Scientist: The surface this nanobody covers is one face of a short helix, together with a neighbouring loop and a few strand residues. The target is a DUF3293 domain-containing protein from Nitrosomonadales, and both chains are numbered sequentially, without an antibody numbering scheme.

The target sequence is: MITSPLLESYESADYHVDASPSFILKIGIHSPELESIYKTSHKHTAAFITAFNPCSQELSNQENKDRNHKLENLIESLHVDYIHGEGKCGHEDWDGEESFLIFGISEKKASEIGKEFKQNAIVWCDKDAIPQLLLLK

The starting nanobody is: QVQLVESGGGLVQPGGSLRLSCAASGFTFSSYTMNWYRQVPGQGLEWVTSIYTDGSADYADSVKGRFTVSRDNPKSTVSLQMNSLKPEDTGVYYCMALKIKPRIIFHWGQGTQVTVSS

Backbone model:
Amino acid sequence: MITSPLLESYESADYHVDASPSFILKIGIHSPELESIYKTSHKHTAAFITAFNPCSQELSNQENKDRNHKLENLIESLHVDYIHGEGKCGHEDWDGEESFLIFGISEKKASEIGKEFKQNAIVWCDKDAIPQLLLLK
Amino acid sequence: QVQLVESGGGLVQPGGSLRLSCAASGFTFSSYTMNWYRQVPGQGLEWVTSIYTDGSADYADSVKGRFTVSRDNPKSTVSLQMNSLKPEDTGVYYCMALKIKPRIIFHWGQGTQVTVSS
């Protein structure tokens, strides 16, 4: 169950993308960088997903890195383009979660991956390049 | 080292024309998609046009038929010819370069002001 403070944390978070230079996705705010990537790459969707902290339960750094390694292997098996990222909350006590921005993936498939890795939510970006929080049950 | 410098902005009456230019240096210009964005008062950045590495171009619906983008790879410049200007075209126009492979790289210019007013 997603609590109201946790939902607010996800909605207020910075979703960093490790391009050169890095840029930030924000829930509900149009991303010119993502829009331009779509136009140049002929992709029209993206999903920001992590395997860190399943069900928002903190794991050790090594456990989280091991889980993200498995996630990265899964993404590579789909033969889709992706880039590293990191979700960060403005609260000083919330460590960032290493993540992936995955291009050209369907909403259904992105949701399936998020659920497989026990995530409460993912960030979904449709063709309008306005990130949305997609809650997983 | 990397630089994108826009020029050609100014004040123009409705129905007039302007030509914007963006001079690039410090990167392999021909490998980049070149984009024009504009900062519209009271709104975020709005995509105007893209010109791809093969020379093809796409335009926002609001500017189709009035604006023409072109690139000169030997001179590392991209230009935007703006005709039949309307007050709604007022804004700060930014040039942006994007390359996807082997990794995602983009560069932003500093912008040039376009004002369409009686």

How do they fit together?

Colleague: All structures and outcomes here come from a prediction model, so real binding may differ. The target's helix, P32 to S41, meets the nanobody's framework, CDR1 and CDR3. CDR3 also pairs with the target's loop at S20 and reaches its strand residues F23, I83 and F103.

Scientist: The first round is R103Y, in CDR3, where the arginine hydrogen-bonds to the target's S20. What happens?

Colleague: The predicted effect is neutral, so we keep the starting design. The tyrosine finds no steady contact, while the binder's I100 gains packing on the target's S41. The lost hydrogen bond seems to matter little.

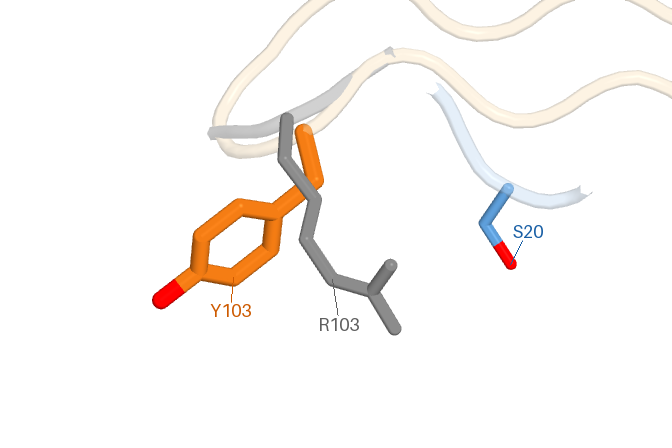
R103Y beside the target's S20, with the old side chain gray, the new one orange and target residues blue. Throughout, dashed lines are the polar contacts of just the one model drawn; only those that persist from model to model count as bonds in the text.

Scientist: What about I105L? That CDR3 isoleucine only grazes the target's S20.

Colleague: It has a strongly negative predicted effect and is dropped. Leucine actually packs against S20, so the contacts don't explain this. Isoleucine branches at its beta carbon, which may help hold the backbone extended here.

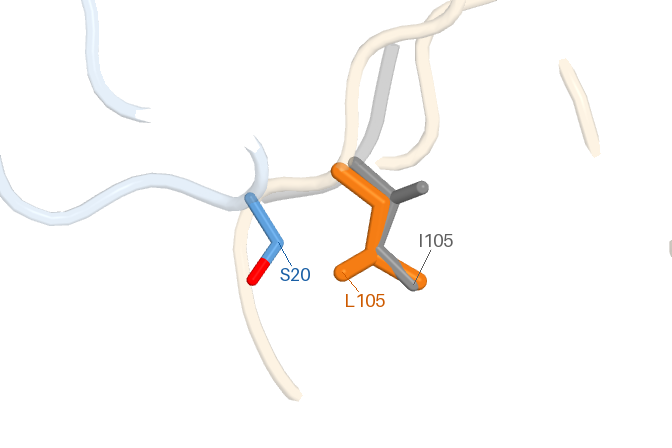
I105L next to the target's S20.

Scientist: And R103K, replacing the same hydrogen-bonding arginine with another positive residue?

Colleague: The prediction is essentially unchanged, and arginine stays. Lysine makes no lasting contact either, suggesting this position is tolerant in the starting design.

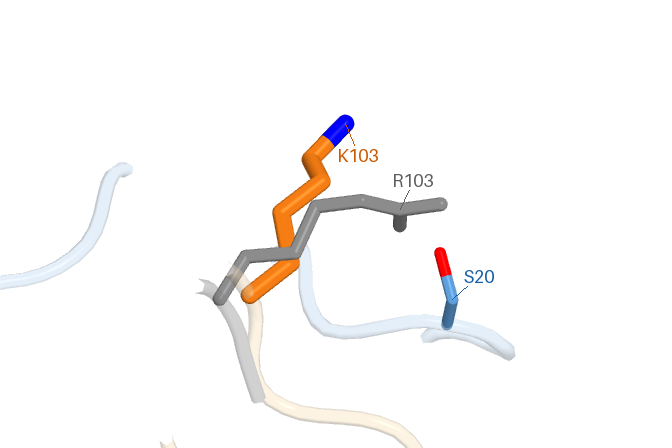
R103K with the target's S20.

Scientist: L98 in CDR3 rests on the target's helix at S36 and I37. How does L98F fare?

Colleague: The predicted effect is strongly negative, so leucine remains. The model cannot place the nanobody with confidence. A rigid ring may be too bulky against the helix.

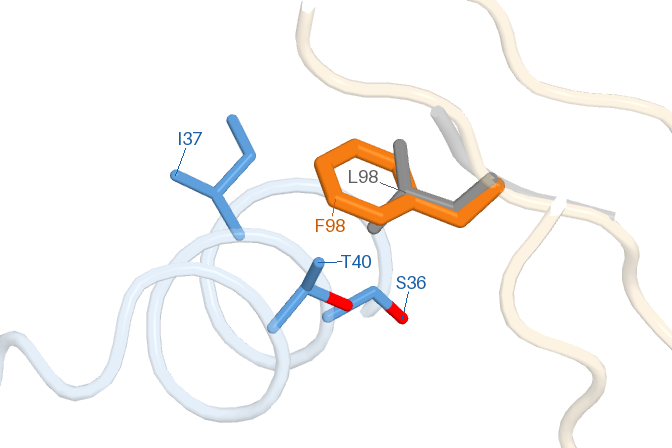
L98F with the target's S36, I37 and T40.

Scientist: Next is T33S/F106E. T33 in CDR1 packs on the target's T40 and hydrogen-bonds to it. F106 in CDR3 touches the target's A19, F23 and E33, and pairs its backbone with S20.

Colleague: Together they have a large negative predicted effect and are discarded. No reliable pose emerges. Glutamate would put a negative charge near the target's E33 and remove an aromatic ring, while serine lacks threonine's methyl group. Either could contribute.

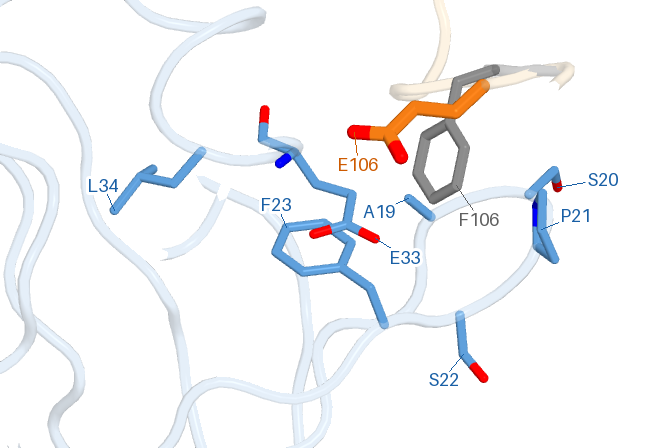
F106E, laid onto the earlier design's pose, with the target's A19 to F23, E33 and L34.

Scientist: What of I100V/K101D in CDR3? I100 packs on the target's I37 and T40, and K101 forms a salt bridge with its D81.

Colleague: The predicted effect is positive, and this becomes the working design. Valine keeps both packing contacts, while aspartate has no steady partner. The salt bridge is evidently dispensable, but the contacts don't explain the gain, and neither substitution can be credited alone.

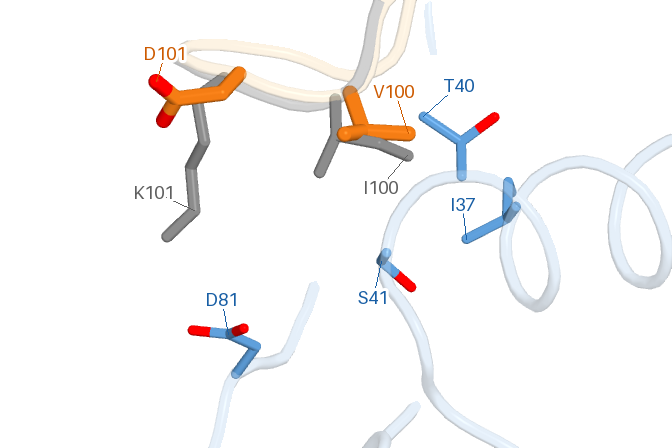
I100V/K101D with the target's I37, T40, S41 and D81.

Scientist: In CDR2, Y52 just brushes the target's K39 and T40. What does Y52H do?

Colleague: Against the working design, the predicted effect is strongly negative, so tyrosine stays. Histidine brushes the same residues. The binder's L98 gains contact with T40, but its T33 loses the hydrogen bond to that residue. Tyrosine may help position its neighbours.

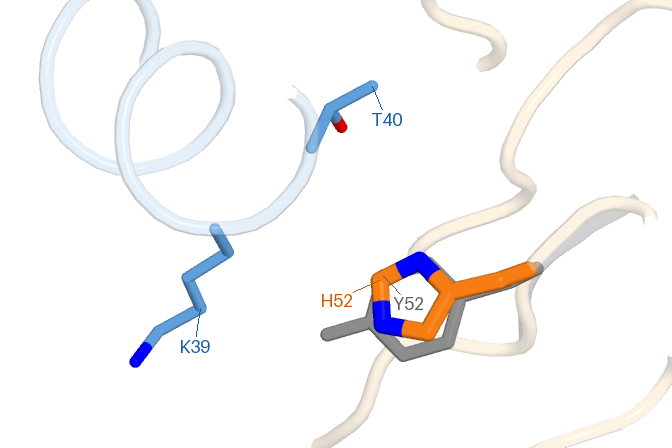
Y52H near the target's K39 and T40.

Scientist: And Y52E/I105L? Besides that lightly touching tyrosine, it replaces I105, which in the working design packs on the target's S20.

Colleague: This pair is set aside with a large negative predicted effect. Glutamate hydrogen-bonds to the target's H42, leucine hardly reaches S20, and the binder's T33 again loses its bond to T40. Substitutions at both positions fare badly alone, so both may contribute.

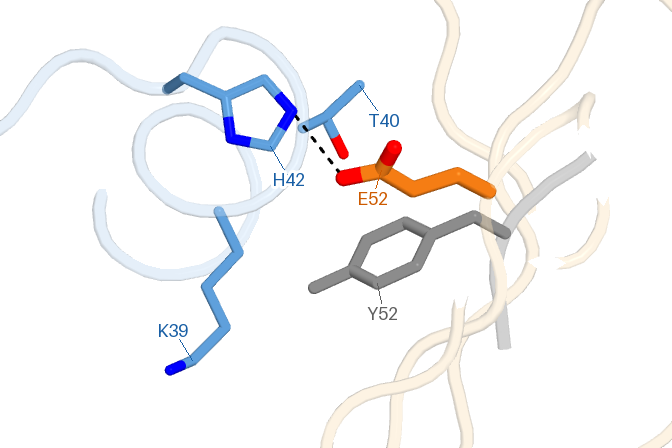
Y52E with the target's K39, T40 and H42.

Scientist: I104 in CDR3 sits among the target's A19, I37, I83 and F103, with a backbone hydrogen bond to S20. How about I104L?

Colleague: The predicted effect is negative, and isoleucine is retained. Leucine keeps the backbone bond and most of the packing but misses the target's F103, and the binder's V100 loses I37. This hydrophobic pocket appears to distinguish shapes even at equal size.

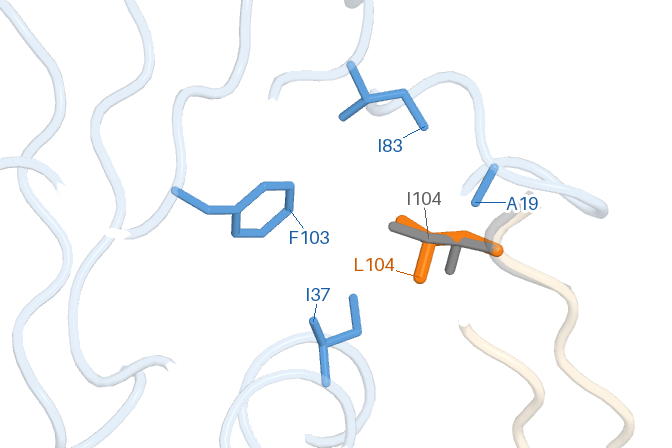
I104L among the target's A19, I37, I83 and F103.

Scientist: What does L98H do to the leucine lying on the target's S36 and I37?

Colleague: Its predicted effect is sharply negative, so it isn't kept. Histidine packs on S36 and T40 and hydrogen-bonds to T40 and the S36 backbone, but leaves I37. The binder's F106 picks up I37 and loses P21, while its I105 loses S20. As with phenylalanine, a ring seems to fit poorly, and new hydrogen bonds don't compensate.

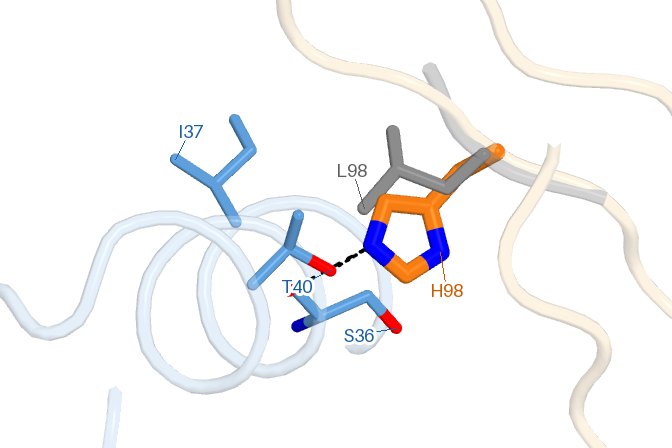
L98H against the target's S36, I37 and T40.

Scientist: Then L98F/I104V, which changes both that helix contact and the isoleucine in the hydrophobic pocket?

Colleague: The result is a strongly negative predicted effect, and the working design stands. The binder's placement becomes uncertain. L98F does that alone in the starting design, so we learn little about valine, though it might underfill the pocket.

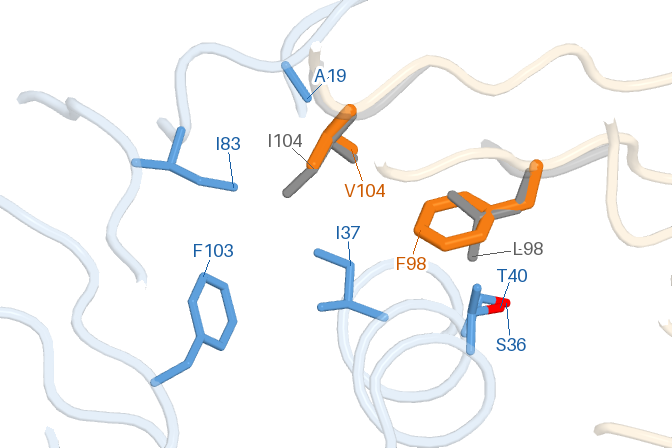
L98F/I104V with the target's A19, S36, I37, T40, I83 and F103.

Scientist: Now V100L/I105T. The valine packs on the target's I37 and T40, and the isoleucine on its S20.

Colleague: Here the predicted effect is positive, and both enter the working design. Leucine extends the packing to S41, and threonine stays on S20. The binder's R103 gains a salt bridge with the target's D18 and hydrogen bonds to the D18 and A19 backbone. Leucine's reach may help, as may a polar residue that preserves beta branching at 105, but their shares are unknown.

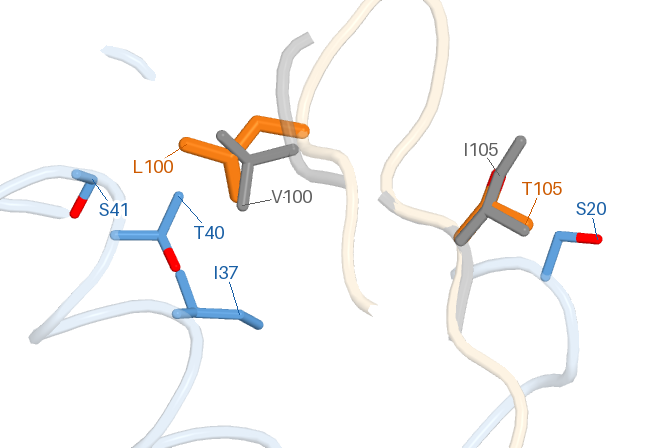
V100L/I105T with the target's S20, I37, T40 and S41.

Scientist: F106 now packs on the target's P21, F23 and E33 and still pairs with the S20 backbone. What about F106Y?

Colleague: A positive predicted effect makes this the new working design. Tyrosine keeps those contacts, packs on S20 and adds hydrogen bonds to the backbone of P21 and S22. The binder's T33, W47 and Y52 gain packing on the target's T40, E35 and K39 respectively, though its L100 loses I37. The hydroxyl probably anchors the ring to the loop without sacrificing aromatic packing.

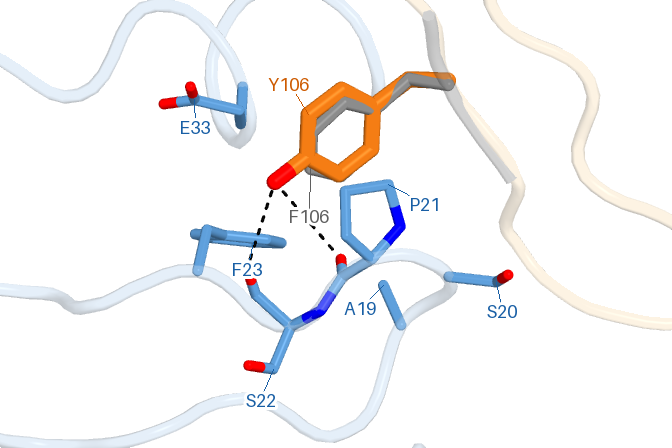
F106Y with the target's A19 to F23 and E33.

Scientist: What happens with I104M/Y106M, replacing the pocket isoleucine and the tyrosine bonded to the target's loop?

Colleague: The predicted effect is heavily negative, and neither is carried forward. The model settles on no dependable pose. Flexible methionines may match these surfaces less well than a branched chain and a flat ring, although the pair doesn't show which matters more.

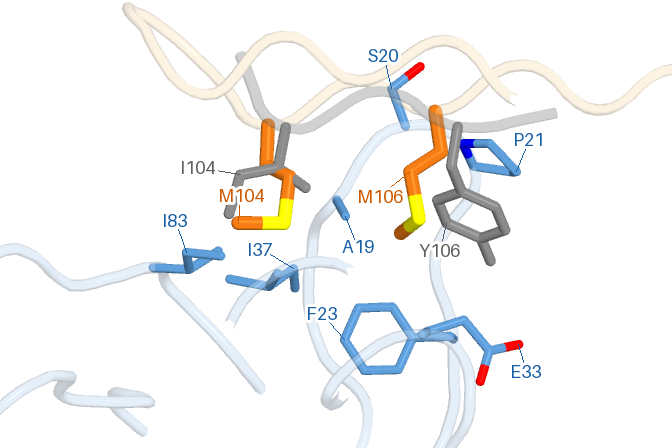
I104M/Y106M with the target's A19, S20, P21, F23, E33, I37 and I83.

Scientist: And K99R/Y106F? K99 in CDR3 has no steady target contact, while Y106 bonds to the target's S20, P21 and S22.

Colleague: That gives a negative predicted effect, so the working design holds. Arginine finds no partner either. Phenylalanine packs on A19, F23 and E33 and keeps the S20 backbone bond, but not the bonds to P21 and S22. The binder's L100 regains I37, while its T33, W47 and M96 lose packing on the helix. This fits a useful hydroxyl, though arginine could contribute.

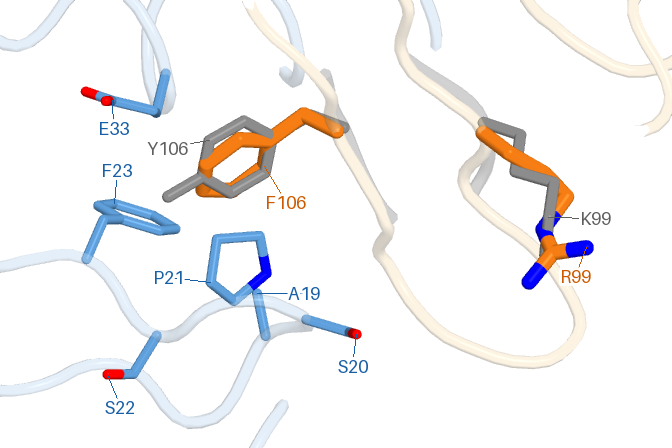
Y106F, from K99R/Y106F, with the target's A19 to F23 and E33.

Scientist: How about L100I/Y106S? The leucine rests on the target's T40 and S41, and the tyrosine spans its loop, F23 and E33.

Colleague: The predicted effect is strongly negative, and the pair is dropped. No convincing complex forms in the model. Serine has a hydroxyl but lacks the ring's reach and packing. It is the likelier cause, since the starting design accommodates isoleucine at 100, but it isn't tested alone.

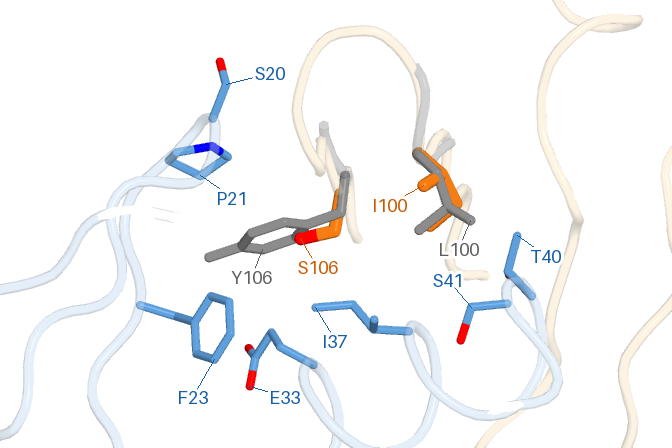
L100I/Y106S, laid onto the earlier design's pose, with the target's S20, P21, F23, E33, I37, T40 and S41.

Scientist: Which design is best overall?

Colleague: The one carrying I100L/K101D/I105T/F106Y. It is predicted to be far better than the start, with a confidently modelled interface.

Its sequence is: QVQLVESGGGLVQPGGSLRLSCAASGFTFSSYTMNWYRQVPGQGLEWVTSIYTDGSADYADSVKGRFTVSRDNPKSTVSLQMNSLKPEDTGVYYCMALKLDPRITYHWGQGTQVTVSS

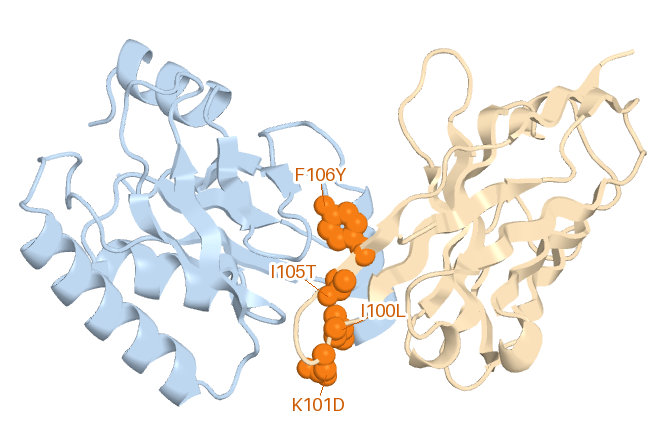
The final complex, with the target pale blue, the binder pale orange and side chains that differ from the start as orange spheres.

Scientist: So what does this target want from a binder?

Colleague: The predictions favor two CDR3 anchors that pair with the backbone of the target's S20. One is isoleucine at 104, filling the pocket of A19, I37, I83 and F103. The other is tyrosine at 106, packing on F23 and E33 and hydrogen-bonding to the loop. Between them, position 105 appears to prefer a beta-branched residue.

Along the target's helix, they favor leucine at binder position 98, an aliphatic residue at 100, and Y52 kept alongside T33's hydrogen bond to the target's T40. The framework's Y37, L45, W47 and W108 also cover the helix, though they are never varied. The binder's R103 reaches the target's D18 in the final design, whereas a salt bridge from 101 seems unnecessary.

They disfavor rings at 98, leucine at 104 or 105, and replacing Y52. Every variant without an aromatic ring at 106 also fares badly, although each carries a second substitution.